Researcher: One arginine on a target helix meets a tyrosine, two isoleucines and a glutamate from our nanobody. The target is a DUF6538 domain-containing protein from Paracoccaceae, possibly just one domain of it.

Target: MKPILRGTTYHLRKRVPQRYRPVEPRDTVWISLHTDSEKVAKAKAPAAWSELVEAWEAKLFGKEADAEQFFEAAK

Starting nanobody: QVQLQESGGGLVQAGSSLRLACAATGSTSNIKYMGWYRQAPGKQRGMVAIISSRGVPRYADSVKGRFTISRDNAKNTVYLQMNSLKPEDTATYYCHAILVLVDGDDGDIYEYWGQGTQVTVSS

The two are predicted to dock like this:
Amino acid sequence: MKPILRGTTYHLRKRVPQRYRPVEPRDTVWISLHTDSEKVAKAKAPAAWSELVEAWEAKLFGKEADAEQFFEAAK
Amino acid sequence: QVQLQESGGGLVQAGSSLRLACAATGSTSNIKYMGWYRQAPGKQRGMVAIISSRGVPRYADSVKGRFTISRDNAKNTVYLQMNSLKPEDTATYYCHAILVLVDGDDGDIYEYWGQGTQVTVSS
Repeated sequence: MKPILRGTTYHLRKRVPQRYRPVEPRDTVWISLHTDSEKVAKAKAPAAWSELVEAWEAKLFGKEADAEQFFEAAK
Repeated sequence: QVQLQESGGGLVQAGSSLRLACAATGSTSNIKYMGWYRQAPGKQRGMVAIISSRGVPRYADSVKGRFTISRDNAKNTVYLQMNSLKPEDTATYYCHAILVLVDGDDGDIYEYWGQGTQVTVSS
């Protein structure tokens, strides 16, 4: 995972995994690492990525749970 | 990679409790999320509960207050305590794991599924 300097701070650029495309309309996302140090950015990157995946998983969980509930109600 | 083994399913009466377990083996150090899905005949597979590696759980509304997900990172095992079971909880329950790659170049996720364990709740 290689951080990219964007202006004065490093960012991650990540293609959205296929699992999360139902809840993420962007094809690619940019995540600020809030640092001008490449070394600090590399250290922060795994956690930043995991937090984004956690946020996507929470959205997907709500959508899939709602779909099951909706199916049952339609009976 | 990762293999998931479910246990704890069975046939019980409404109001009873069951505890499901799912043990992960293989390359388990990268598992960030584990959880449970269920699928009943004639329905889509739906998310029941998920727990992060930090122990933060989320639940479907239909099971909140009755089910508790927990995780033992030392054993690479996730549990689903199911209390106050209803006939509507009857389903095949699947363990699910998500690996989040931390290597900087690929950033991908990998998903693994168990074979499923049957839970049947009679009225």

Modeller: That is target Arg19, with each chain numbered sequentially rather than by an antibody scheme. All structures and binding outcomes here are computed, and none has been checked by experiment.

Researcher: Gly104, in the binder's CDR3 loop, makes a backbone-to-backbone hydrogen bond with target Met1. Predict what Gly104→Phe does to engagement.

Modeller: Probably no change. Phenylalanine only grazes target Met1, so that bond seems dispensable. The starting sequence remains the working design.

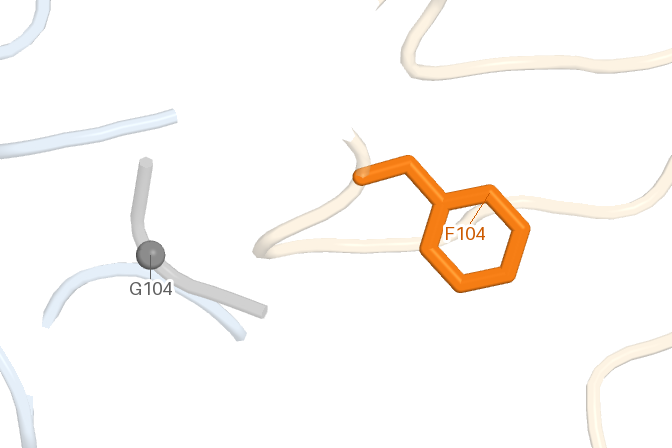
Gly104→Phe is shown with the old residue gray and the new orange; target residues, blue in close-ups, are too distant to appear here. In every panel, a dashed line is a polar contact in that particular model; the discussion ignores those that don't recur across predictions.

Researcher: CDR3 His96 brushes target Arg19. Is binding impaired by His96→Glu?

Modeller: Yes, predicted binding is impaired, and no reliable pose emerges. An acid near arginine looks attractive, and the slight original contact doesn't explain the loss.

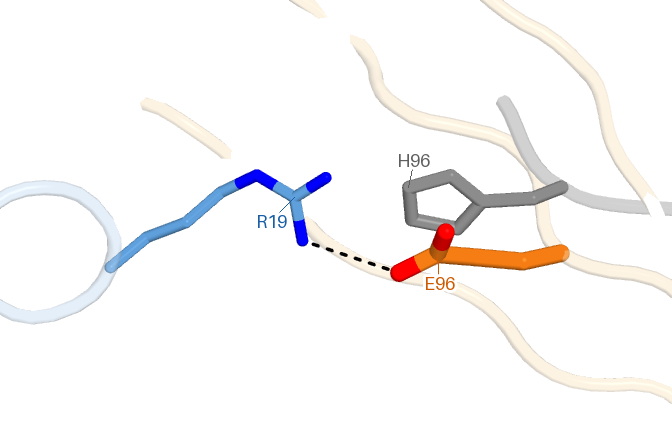
His96→Glu is shown with target Arg19.

Researcher: CDR3 Leu101 lightly touches target Met1 and Trp49. Is Leu101→Ser bad news for binding?

Modeller: Neither good nor bad, as modelled. Serine's backbone hydrogen-bonds to target Trp49, and the leucine side chain apparently contributes little.

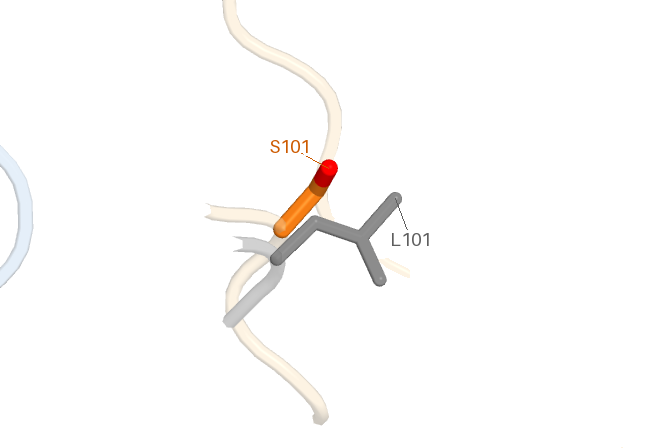
Leu101→Ser is shown without target residues.

Researcher: CDR1 Tyr33 rests against target Glu54, while CDR3 Gly107 skims target Lys14 and Trp49. Would you expect Tyr33→His/Gly107→Ile to loosen the hold?

Modeller: Yes, the predicted hold loosens greatly, leaving no dependable pose. Histidine may pack less well, or isoleucine may crowd the loop; this variant cannot separate the two.

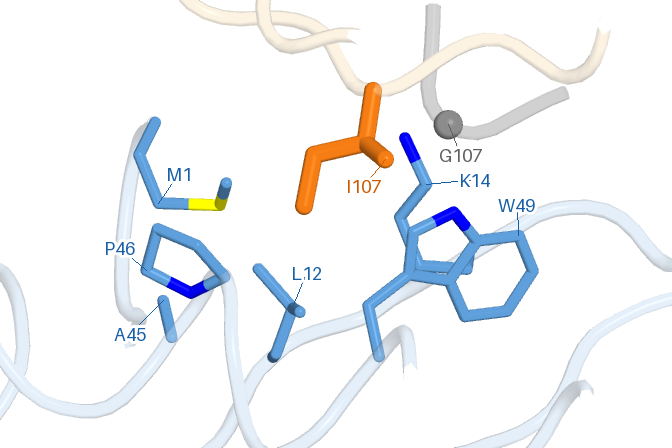
Gly107→Ile is shown with target residues including Lys14, Pro46 and Trp49.

Researcher: In CDR3, Asp103 grazes target Met1, and Asp106 target Lys14. True or false: Asp103→Leu/Asp106→Glu costs some binding.

Modeller: False; predicted binding is retained. Leucine brushes target Lys14, and glutamate target Arg15. The binder's Gly104 gains a backbone hydrogen bond to target Lys14, and its Asp105 a salt bridge to target Arg13. The loop seems to trade contacts without net benefit.

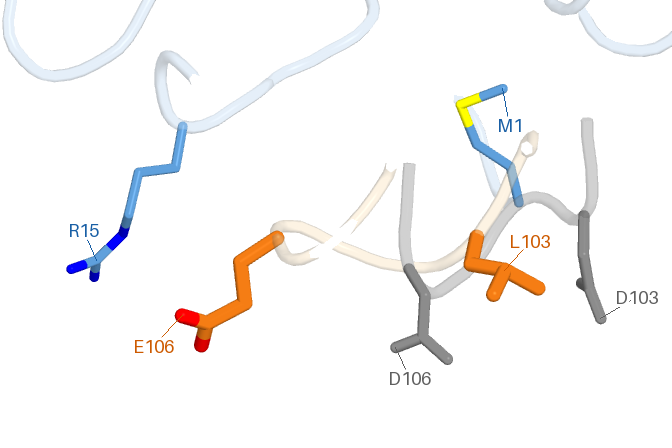
Asp103→Leu/Asp106→Glu is shown with target Met1 and Arg15.

Researcher: CDR3 Ile98 lies against target Arg19. Is Ile98→Arg likely to make the binder stickier?

Modeller: No, it is predicted to be far less sticky, with no settled pose. The mutation probably replaces nonpolar support for the target arginine with a repelling positive charge.

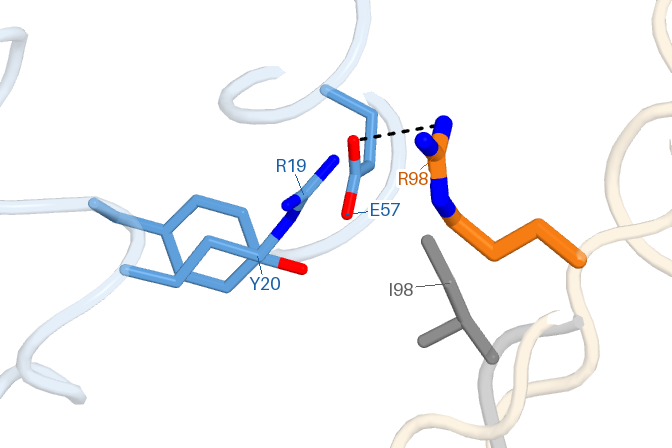
Ile98→Arg is shown with target Arg19, Tyr20 and Glu57.

Researcher: CDR2 Tyr59 just reaches target Phe61, and binder Gly104 has its backbone bond to target Met1. Predict the consequence of Tyr59→Phe/Gly104→Ser.

Modeller: Engagement is expected to stay about the same. Both contacts persist, presumably because neither needs the tyrosine hydroxyl or glycine's flexibility.

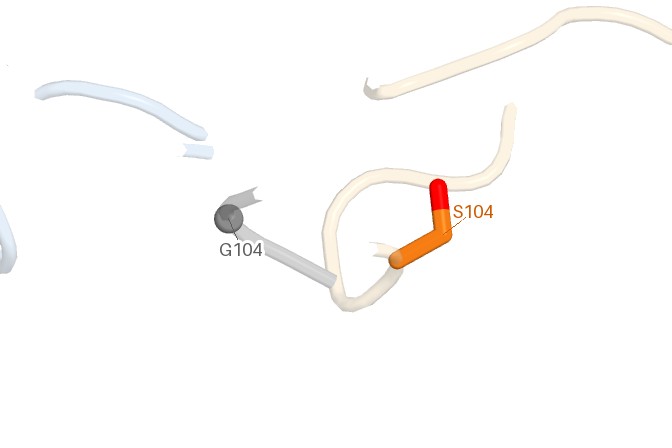
Gly104→Ser is shown without target residues.

Researcher: CDR3 Glu111 packs against target Arg19 and forms a salt bridge with it. Is binding impaired by Gly104→Ser/Glu111→Ala, which also changes the glycine bonded to target Met1?

Modeller: Yes, severely in the prediction, and the pose becomes uncertain. Since the previous variant tolerates this serine, the likelier cause is alanine's inability to pair with the target arginine.

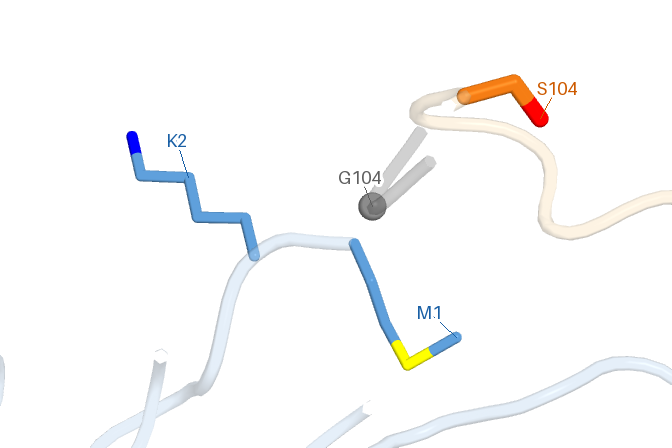
Gly104→Ser is shown with target Met1 and Lys2.

Researcher: Is Glu111→Asp, which puts a different acid opposite target Arg19, bad news for binding?

Modeller: Yes, bad news for predicted binding, with no trustworthy pose. Aspartate keeps the charge but is one carbon shorter, suggesting that the salt bridge also needs reach.

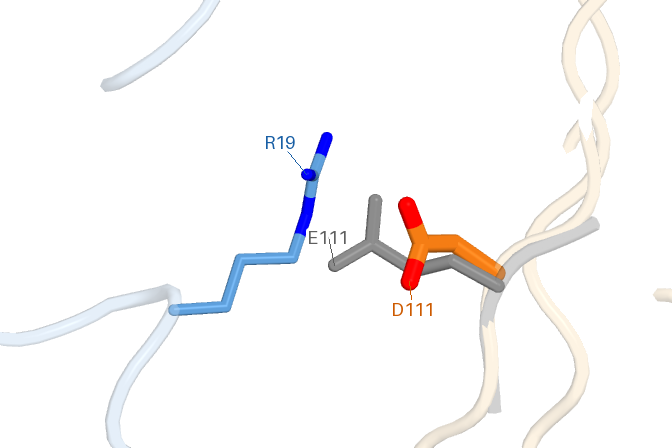
Glu111→Asp is shown with target Arg19.

Researcher: Back at the binder glycine bonded to target Met1, would you expect Gly104→Thr to loosen the hold?

Modeller: No, the modelled hold is about unchanged. Threonine only skims target Lys14, and binder Ile109 loses its packing against target Val53. Position 104 appears tolerant, and the working design is still the starting sequence.

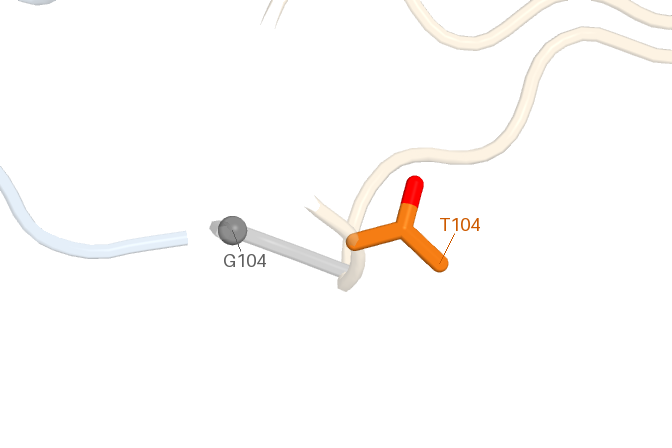
Gly104→Thr is shown without target residues.

Researcher: CDR3 Asp108 has no consistent target contact. True or false: Asp108→Gly costs some binding.

Modeller: False; predicted binding improves greatly, and this becomes the working design. Glycine has no steady contact either, but the pose shifts. Binder Val102, Asp103 and Asp106 now pack against target Ala45, Met1 and Pro17 respectively, while binder Ile109 stops packing against target Arg19. Glycine's backbone freedom, or the removal of a charge, may let the loop settle closer.

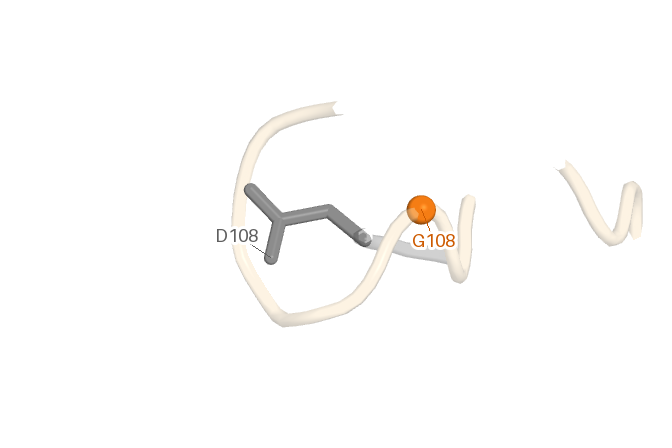
Asp108→Gly is shown without target residues.

Researcher: CDR3 Ile109 nestles among target Pro17, Tyr20 and Val53. Is Ile109→Thr likely to make the binder stickier?

Modeller: No, far less sticky by prediction, without a credible pose. Threonine is smaller and more polar, so it probably covers this hydrophobic patch poorly.

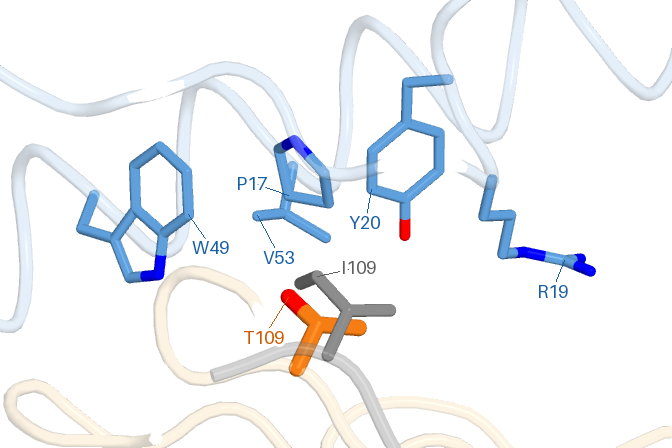
Ile109→Thr is shown with target residues including Pro17, Tyr20 and Val53.

Researcher: Binder Gly107 now hydrogen-bonds through its backbone to target Trp49, and binder Tyr59 brushes target Phe61. Predict the consequence of Tyr59→His/Gly107→Val.

Modeller: Weaker engagement is expected. Histidine has no stable contact, while valine packs against target Tyr20, Trp49 and Val53 in a different pose. That packing may displace a better arrangement, though either mutation could be responsible.

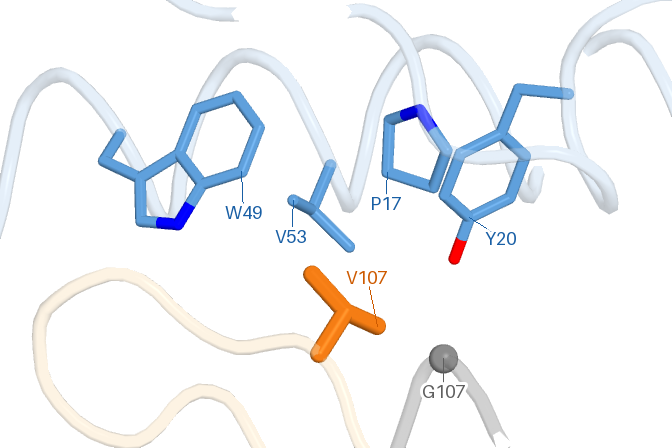
Gly107→Val is shown with target Pro17, Tyr20, Trp49 and Val53.

Researcher: Binder Asp106 sits against target Pro17 and Gln18, hydrogen-bonding to the latter's backbone, and binder His96 grazes target Arg19. Is binding impaired by His96→Gln/Asp106→Thr?

Modeller: Yes, predicted binding is badly impaired, and no clear pose remains. Losing the aspartate's hydrogen bond is a plausible cause, but replacing the histidine may also matter.

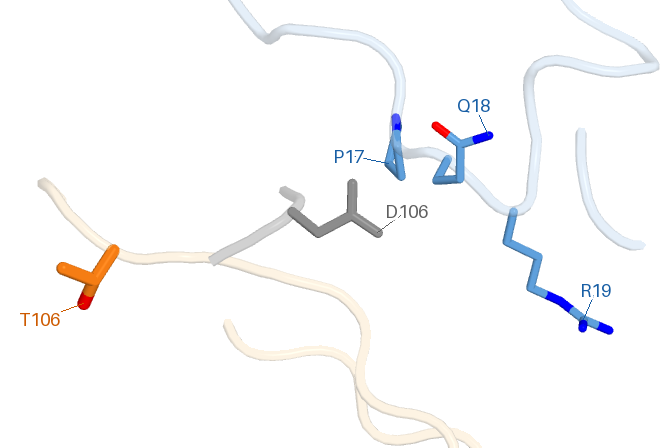
Asp106→Thr is shown with target Pro17, Gln18 and Arg19.

Researcher: Is Asp106→Glu alone, at that same contact with target Pro17 and Gln18, bad news?

Modeller: Yes, it's bad news for computed binding. Glutamate merely brushes target Pro17, and binder Gly107 loses its bond to target Trp49, although binder Tyr33 and Val100 gain packing against target Glu57 and Trp49 respectively. The earlier paired variant tolerates this mutation, so length probably matters once the loop sits closer.

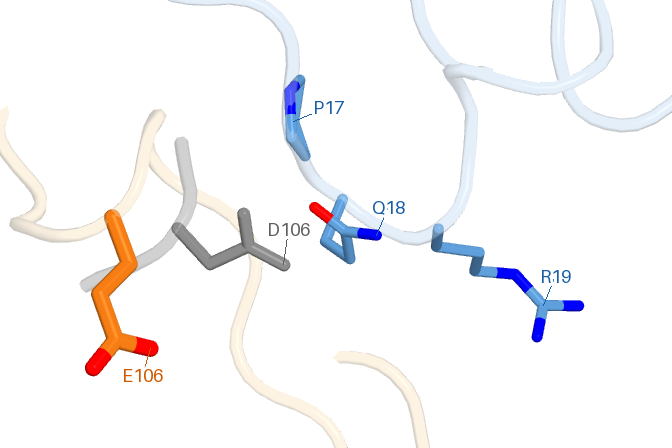
Asp106→Glu is shown with target Pro17, Gln18 and Arg19.

Researcher: Would you expect Gly107→Gln, where the binder's backbone bonds to target Trp49, to loosen the hold?

Modeller: Yes, the predicted hold loosens. The pose shifts, and glutamine only grazes target Arg15, Pro17 and Trp49. Binder Gly108 takes over the bond and Ile109 regains target Arg19, but the binder loses packing against target Met1 and Glu64. A side chain here seems to unseat the loop, consistent with the valine and isoleucine variants.

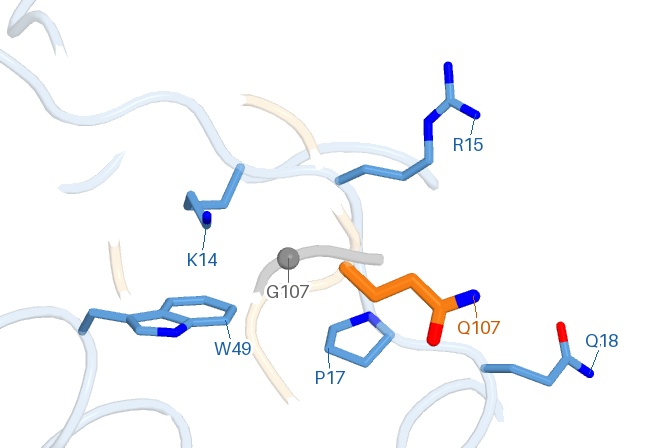
Gly107→Gln is shown with target residues including Arg15, Pro17 and Trp49.

Researcher: Binder Asp103 leans on target Met1 and hydrogen-bonds to its backbone. True or false: Asp103→Glu costs some binding.

Modeller: False; it gains predicted binding and joins the working design. Glutamate keeps both contacts, binder Tyr33 adds packing against target Glu57, and binder Gly107 adds a backbone bond to target Lys14. The longer side chain may hold the target's terminus while giving the loop some slack.

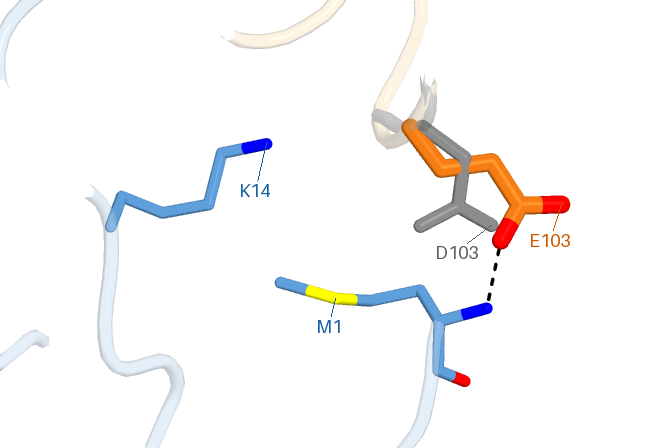
Asp103→Glu is shown with target Met1 and Lys14.

Researcher: Binder Tyr33 now lies against target Glu54 and Glu57, and binder Tyr59 still skims target Phe61. Is Tyr33→Phe/Tyr59→Leu likely to make the binder stickier?

Modeller: Yes, stickier by prediction, and both mutations are kept. Each position retains its contacts. Binder Lys32 gains a salt bridge to target Glu54, while binder Met47 loses packing against target Glu64 and binder Gly107 its bond to target Lys14. Removing the hydroxyl at position 33 may help the lysine approach, but neither mutation is isolated.

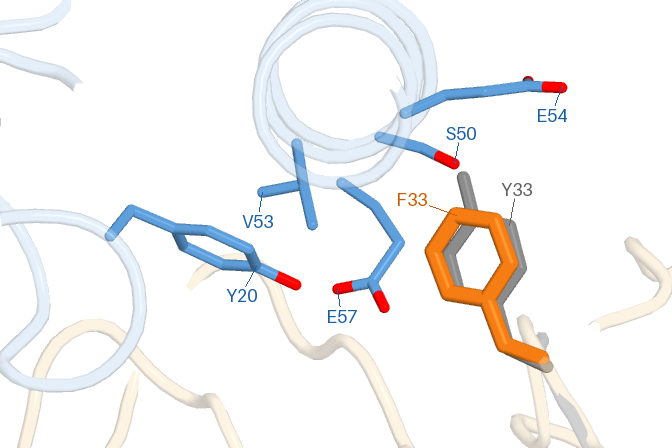
Tyr33→Phe is shown with target residues including Val53, Glu54 and Glu57.

Researcher: Which design comes out best overall?

Modeller: The one carrying Tyr33→Phe/Tyr59→Leu/Asp103→Glu/Asp108→Gly. It is predicted to bind far better than the start, with a confidently modelled interface.

Final nanobody: QVQLQESGGGLVQAGSSLRLACAATGSTSNIKFMGWYRQAPGKQRGMVAIISSRGVPRLADSVKGRFTISRDNAKNTVYLQMNSLKPEDTATYYCHAILVLVEGDDGGIYEYWGQGTQVTVSS

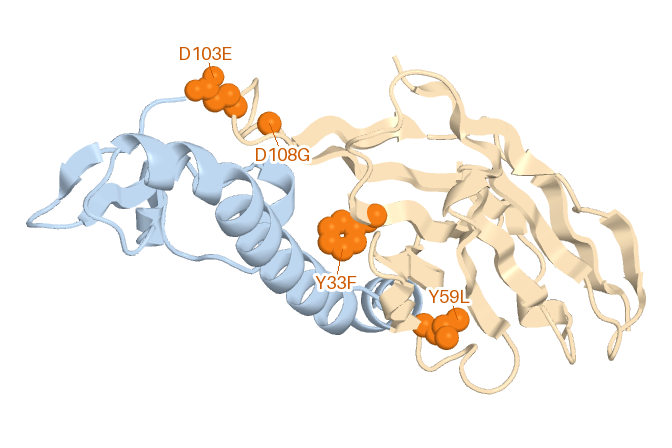
The whole final complex is shown with the target pale blue, the binder pale orange and the mutated side chains as orange spheres.

Researcher: What does this target want from a binder?

Modeller: The predictions favor surrounding target Arg19 with a long acid at binder position 111 and a nonpolar side chain at 98, alongside a hydrogen bond from framework Tyr37. They also favor a bulky hydrophobic residue at 109 over target Pro17, Tyr20 and Val53.

The binder's CDR3 fares best with glycines at 107 and 108, a short aspartate at 106 and a longer glutamate at 103, both acids bonding to target backbone. Along the target helix, binder Phe33 packs against the glutamates, while binder Lys32 and Arg54 pair with target Glu54. Binder Met47, Ile50 and Arg58 cover target Phe61, although no variant tests them.

The predictions argue against a positive charge at binder position 98, an acid at 96, shortening or removing the acid at 111, a small polar residue at 109 and bulk at 107. The changes tried at 101 and 104 make little difference.